User: What is the target, and where is its binding site? These are the starting sequences.

Target: MGEVTIEIEAAIAELKLDKSIISKIDPQYNSLLYFELLAFFVKGNDRRWWWEAFKSSFSFKRLDYPPNSFSEIIPDLTRKVWLMIEDDQEPFYPIYDVDPNYICNILNECFGFEYYIIDKDYKWLLCENHHGSLIGIGDLLKEHNLSLIV

Starting minibinder, 74 residues: MSLKDAMNRDRMLHLYLRGRPGASPEEARTFLDELFAVLVDFYGADDEERREAERFRDDLLAELEEIIAERARQ

Here is the predicted structure of the unmutated complex.
């Protein structure tokens, strides 16, 4: 289990979150979902940092600092989302099925790392790169605290 | 899981069409070509498995093209 994955699991345990709030995708299905998301959002077959290779047909938005709450950005907090964590010690980035209302609490229990929050209908994606910038894809994202990236 | 298990028609159609409601046939082909290239490589498909996957991909694309064309007539 990679270092980032250990941090997430420790945060889940500390916060006493049950599987109705967050659950790790079964490893055999994780790889399929990973490749589907890669082919959908990223140009080419490169498995490197996704934010550097998002398909140019998307509209991009940026916030230079993480929000205190994703409620300002995510259009529908009543739907569970995918949280994909960038753990380079794993064969594929681990993916969690998560209630978006708890993501900030989970991340606040962890050291900083890169992550992707993804709509299950592929209509939007949020990621935080290692520079602390939040990058968003999709017109459904609330624009209150985001600006367009050229 | 095997390559055969990964090739789920309804799942793949549903995911693409909901995420890209305005997609063109060319965009659909690019998505499917890229996806199946990584799946064939990941599962280590032999020549027979690769040909089966290509047939499945082509059938899936044909169905996507019909759905896209029907939406354009709406």
């Amino acid at each position: 289990m990679g270092e980032v994955t250990i941090e997430i699991e420790a945060a889940i345990a500390e916060l006493k979150l049950d599987k109705s709030i967050i659950s790790k995708i079964d490893p055999q299905y994780n790889s399929l979902l990973y490749f589907e998301l890669l082919a959908f959002f990223v140009k080419g077959n490169d498995r490197r940092w996704w934010w550097e290779a998002f398909k140019s047909s998307f509209s991009f938005k940026r916030l230079d600092y993480p929000p205190n709450s994703f409620s300002e950005i995510i259009p529908d907090l009543t739907r569970k989302v995918w949280l994909m964590i960038e753990d380079d010690q794993e064969p594929f980035y681990p993916i969690y099925d998560v209630d978006p209302n708890y993501i900030c609490n989970i991340l606040n229990e962890c050291f900083g790392f890169e992550y992707y929050i993804i709509d299950k209908d592929y209509k939007w994606l949020l990621c935080e790169n290692h520079h602390g910038s939040l990058i968003g894809i999709g017109d459904l994202l609330k624009e209150h605290n985001l600006s367009l990236i050229v | 899981m095997s390559l055969k298990d990964a090739m789920n028609r309804d799942r793949m159609l549903h995911l693409y069409l909901r995420g890209r409601p305005g997609a063109s046939p060319e965009e659909a082909r690019t998505f499917l070509d890229e996806l199946f290239a990584v799946l064939v490589d990941f599962y280590g498909a032999d020549d027979e498995e690769r040909r089966e996957a290509e047939r499945f991909r082509d059938d899936l694309l044909a169905e996507l093209e019909e759905i896209i064309a029907e939406r354009a007539r709406q």

Model: The target is an SMI1/KNR4 family protein from Bacteroidota. Its site centres on helical residues between P27 and F40, bordered by loops that include N45, D46, K55 and K120 to K123. All structures and outcomes here are computed, with each effect taken from a model's interface score and none confirmed by experiment.

User: What happens if the binder changes from A to L at position 6 and E to F at position 34?

Model: This step scores below the starting design. A loop residue grows larger, and an acid in helix 2 becomes aromatic. Neither design is placed reliably on the target, so contacts cannot explain the result.

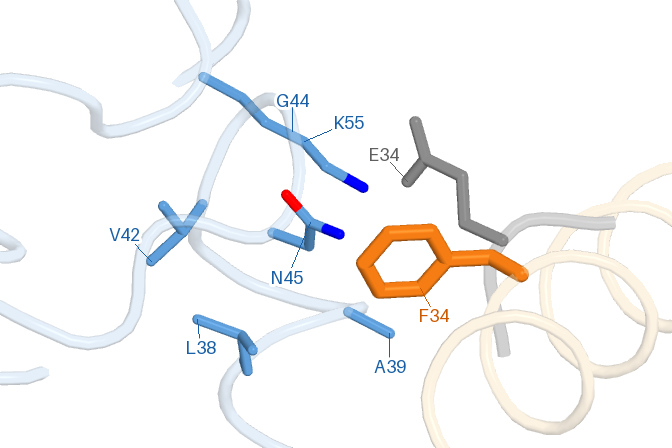
E to F at binder position 34, with the old side chain gray, the new one orange and target residues, including A39, N45 and K55, blue. Here and below, any dashes link polar atoms that lie close in one sampled model; some don't hold up in repeat predictions, and the text doesn't count them.

User: What about M to E at position 1 with A to D at position 53?

Model: Predicted affinity decreases. The replacements add negative charge at the binder's N terminus and in helix 3, and its placement stays uncertain.

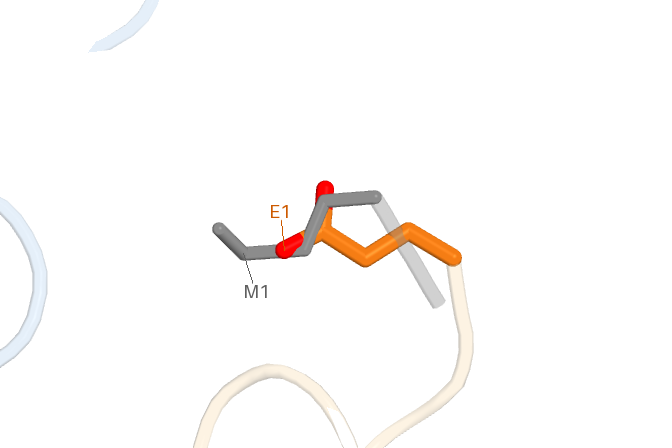
M to E at position 1, with the old binder overlaid on the new pose and no target residue near enough to draw.

User: And L to N at position 15 with L to Y at position 35?

Model: That pair scores below the start. Helices 1 and 2 each trade a leucine for something more polar. Asparagine generally suits helices less well, but there is no dependable interface to interpret.

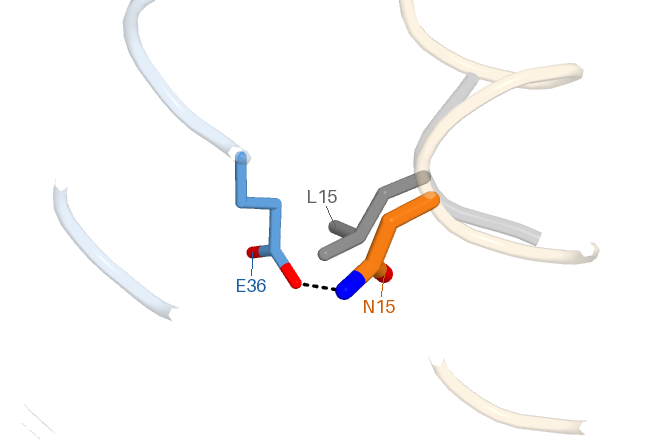
L to N at position 15 beside target E36, with the old binder overlaid on the new pose.

User: How do R to T at position 18 and E to G at position 34 fare?

Model: They decrease predicted affinity. Both put poorer helix formers into binder helices, which might loosen the fold, though the binding geometry remains unresolved.

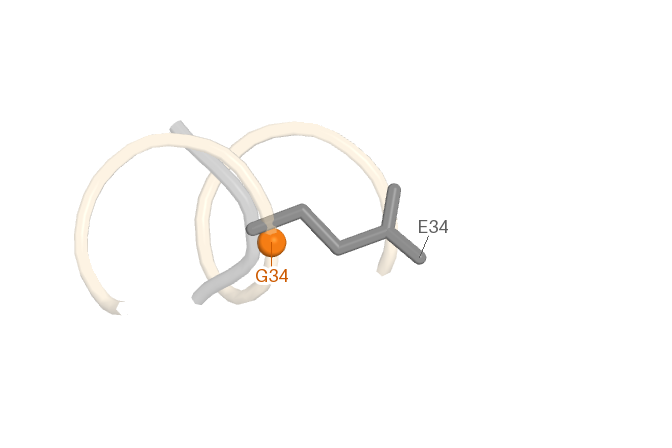
E to G at position 34, with the old binder overlaid on the new pose and no target residue within drawing range.

User: What follows from R to I at position 18 and F to V at position 42?

Model: The variant scores below the start, which remains the running best. Helices 1 and 2 each receive a beta-branched side chain, and no trustworthy contacts emerge.

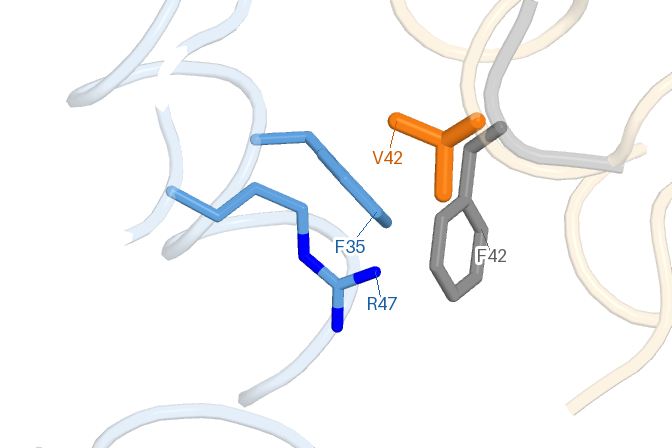
F to V at position 42 near target F35 and R47, with the old binder overlaid on the new pose.

User: And F to Y at position 31 with E to G at position 34?

Model: Predicted affinity decreases. Binder helix 2 gains a hydroxyl and a flexible glycine, but without a settled placement the cause is unclear.

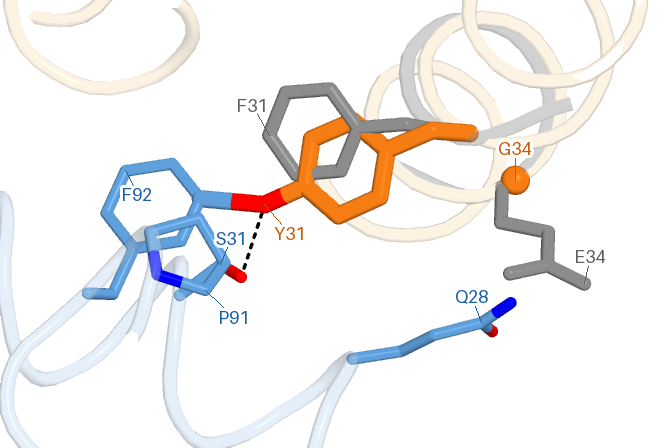
F to Y at position 31 and E to G at position 34 with target Q28, S31, P91 and F92, the old binder overlaid on the new pose.

User: What about R to L at position 11 and F to H at position 42?

Model: This step scores above the start and becomes the running best, carrying both replacements forward. The binder now takes a defined position. Its L11, in helix 1, rests against target Y29 and L32, while its H42, in helix 2, meets target F35 and F92. Leucine plausibly suits that hydrophobic patch better than charged arginine, though either replacement could be responsible.

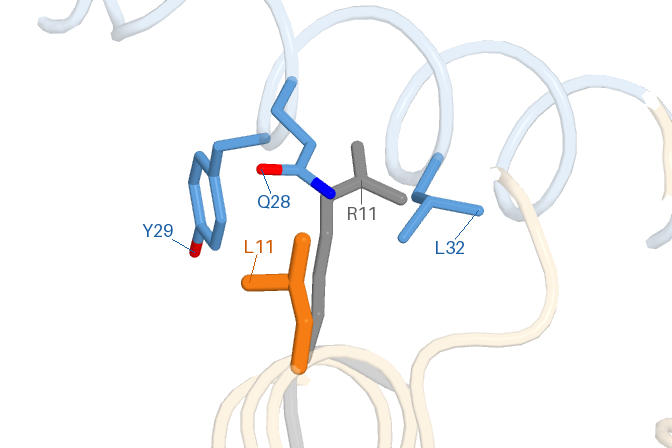
R to L at position 11 near target Q28, Y29 and L32, with the old binder overlaid on the new pose.

User: What does H to E at position 14 do?

Model: It increases predicted affinity, so E14 joins the running best. This helix 1 position only grazes target Y29 before and after, so the contacts leave the gain unexplained.

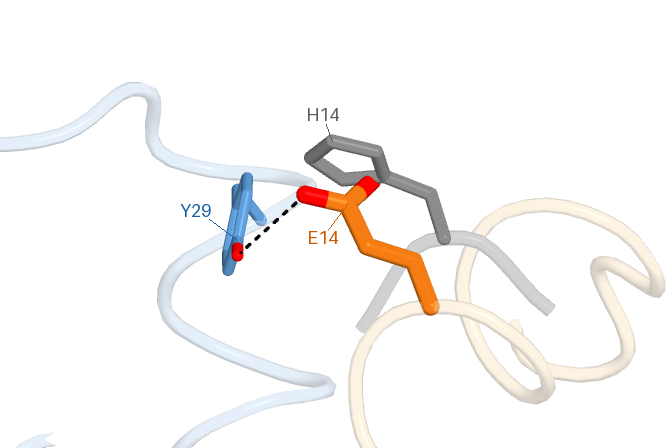
H to E at position 14 beside target Y29.

User: And G to R at position 19 with R to Y at position 20?

Model: The pair scores far below the running best. In this binder loop, G19 skims target D121, Y122 and K123, while R20 forms a salt bridge with target E36 and lies against F40 and Y122. The new R19 reaches F40 and Y122, but Y20 keeps only F40. Elsewhere, binder L35 gains target E36 and binder F31 loses F40. Losing the charge pair may hurt, as may losing glycine's backbone freedom.

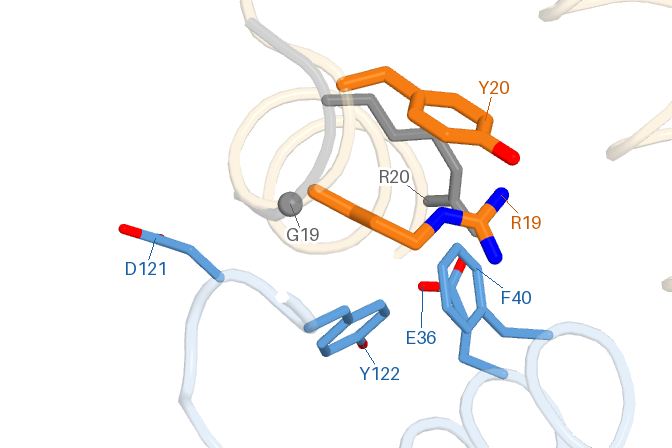
G to R at position 19 and R to Y at position 20, with target E36, F40, D121 and Y122.

User: How about E to L at position 14 and R to V at position 20?

Model: Predicted affinity decreases sharply, and the binder's placement becomes uncertain. Valine has neither the reach nor the charge to pair with target E36 as R20 does, although removing binder E14 may also contribute.

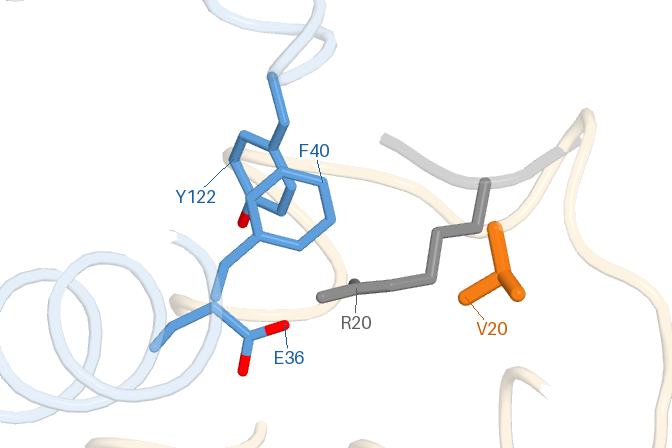
R to V at position 20 near target E36, F40 and Y122, with the variant overlaid on the earlier pose.

User: What comes of G to Q at position 19 and E to M at position 34?

Model: This variant scores far below the running best. Binder Q19 lies more closely against target Y122 than glycine does, but the salt bridge from binder E34 to target K55 disappears, with M34 only brushing A39 and K55. Helix 2 contacts also shift: binder V38 and Y43 gain target L38 and F35, while binder F31 and L35 lose target F40 and A39, respectively. The lost bridge and a stiffer loop are both possible causes.

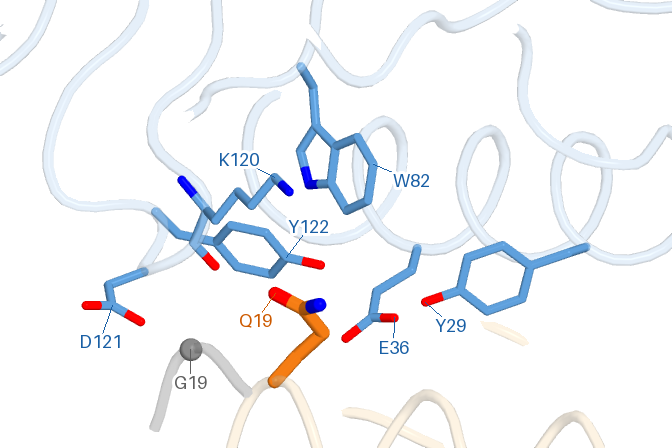
G to Q at position 19 among target residues including K120, D121 and Y122.

User: And R to M at position 20?

Model: Predicted affinity decreases. Methionine still contacts target F40 but gives up Y122 and the E36 salt bridge, while binder L35 picks up E36. This single replacement suggests that a long hydrophobic chain cannot stand in for arginine's charged tip, which also fits the tyrosine and valine variants.

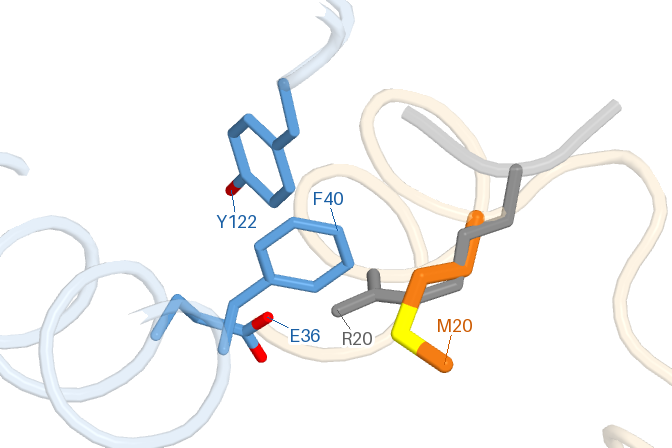
R to M at position 20 with target E36, F40 and Y122.

User: What about L to V at position 11 with L to P at position 39?

Model: Together they score far below the running best, leaving no reliable placement. Beforehand, binder L11 contacts target L32 and binder L39 contacts target F35. Valine shortens the reach and proline probably disrupts helix 2, but their effects cannot be separated.

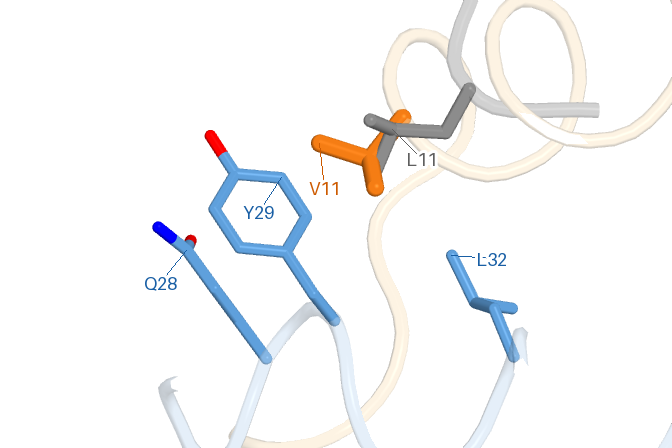
L to V at position 11 near target Q28, Y29 and L32.

User: How do R to D at position 18 and G to E at position 19 fare?

Model: There is a large decrease in predicted affinity, and the docking becomes uncertain. In the running best, R18 of helix 1 leans on target K120, and G19 lies near target D121. The new acids might be repelled by D121 or distort the turn out of the helix.

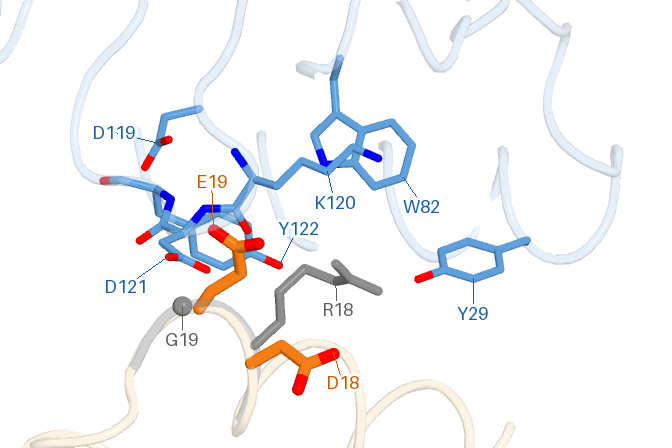
R to D at position 18 and G to E at position 19 near target D119, K120, D121 and Y122, with the variant overlaid on the earlier pose.

User: And A to L at position 6 with L to I at position 13?

Model: This step scores far above the running best, and both replacements are kept. Where binder A6 just grazes target L32, L6 reaches from its loop to cover S31, L32 and F35. Position 13, in helix 1, has no consistent target contact either way. Binder D5 also gains a backbone hydrogen bond to target Q28, and binder R18 gains target Y122.

Hydrophobic burial by L6 is a plausible cause, but it is not isolated. L6 also appears in the lower-scoring first step, so any benefit seems to depend on the surrounding sequence.

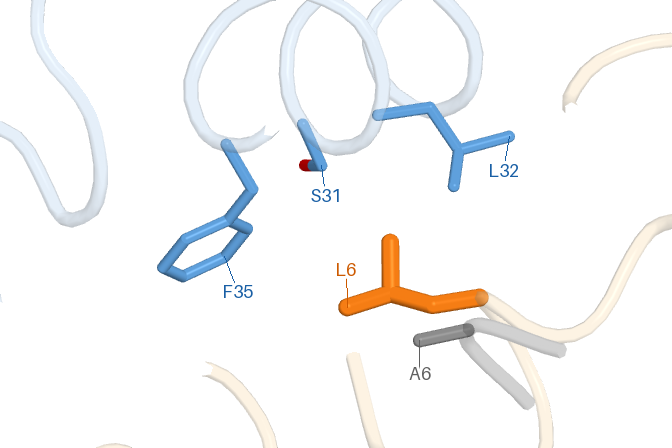
A to L at position 6 with target S31, L32 and F35.

User: What about L to F at position 6 and F to V at position 31?

Model: Predicted affinity decreases steeply, and the binder loses its defined position. Phenylalanine may be too bulky where L6 meets target S31, L32 and F35. Valine may be too small to replace binder F31, which spans target E36, A39 and F40 from helix 2.

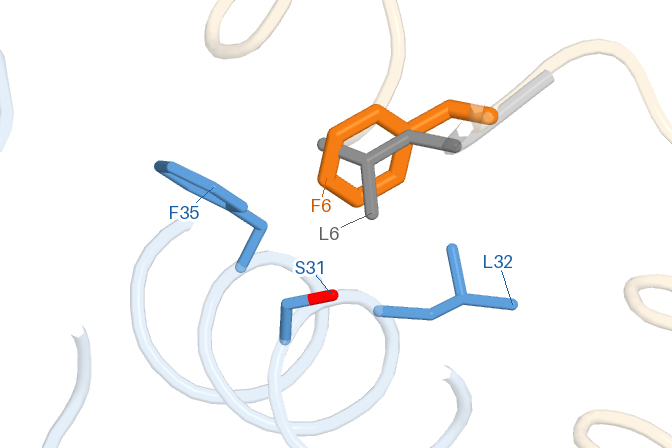
L to F at position 6 with target S31, L32 and F35.

User: Which design is best overall?

Model: It combines A to L at position 6, R to L at position 11, L to I at position 13, H to E at position 14 and F to H at position 42. It scores far above the start, with a confidently predicted interface.

Its sequence: MSLKDLMNRDLMIELYLRGRPGASPEEARTFLDELFAVLVDHYGADDEERREAERFRDDLLAELEEIIAERARQ

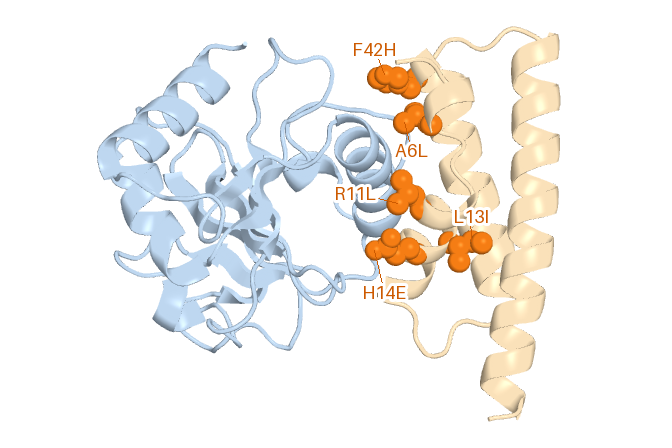
The final complex, with the target pale blue, the binder pale orange and side chains that differ from the start as orange spheres.

User: What does this target want from a binder?

Model: The predictions favor hydrophobic cover over the target's helical surface. Binder L6, L11, M12 and L15 gather around target L32. Binder L35, V38, L39, H42 and Y43 surround target F35, and the ring of binder F31 covers target A39 and F40.

Around that core, they favor matched polar partners: binder R20 with target E36, binder E34 with target K55, and hydrogen bonds from binder D41 and H42 to target N45 and D46. Single replacements support only arginine at position 20 and glutamate at position 14; the other preferences are inferred from paired replacements or modelled contacts.

Within those limits, the predictions favor keeping glycine at binder position 19 and leucines at 6 and 11, and avoiding lost salt bridges, acids at 18 and 19, a small side chain at 31, and proline or glycine within helix 2.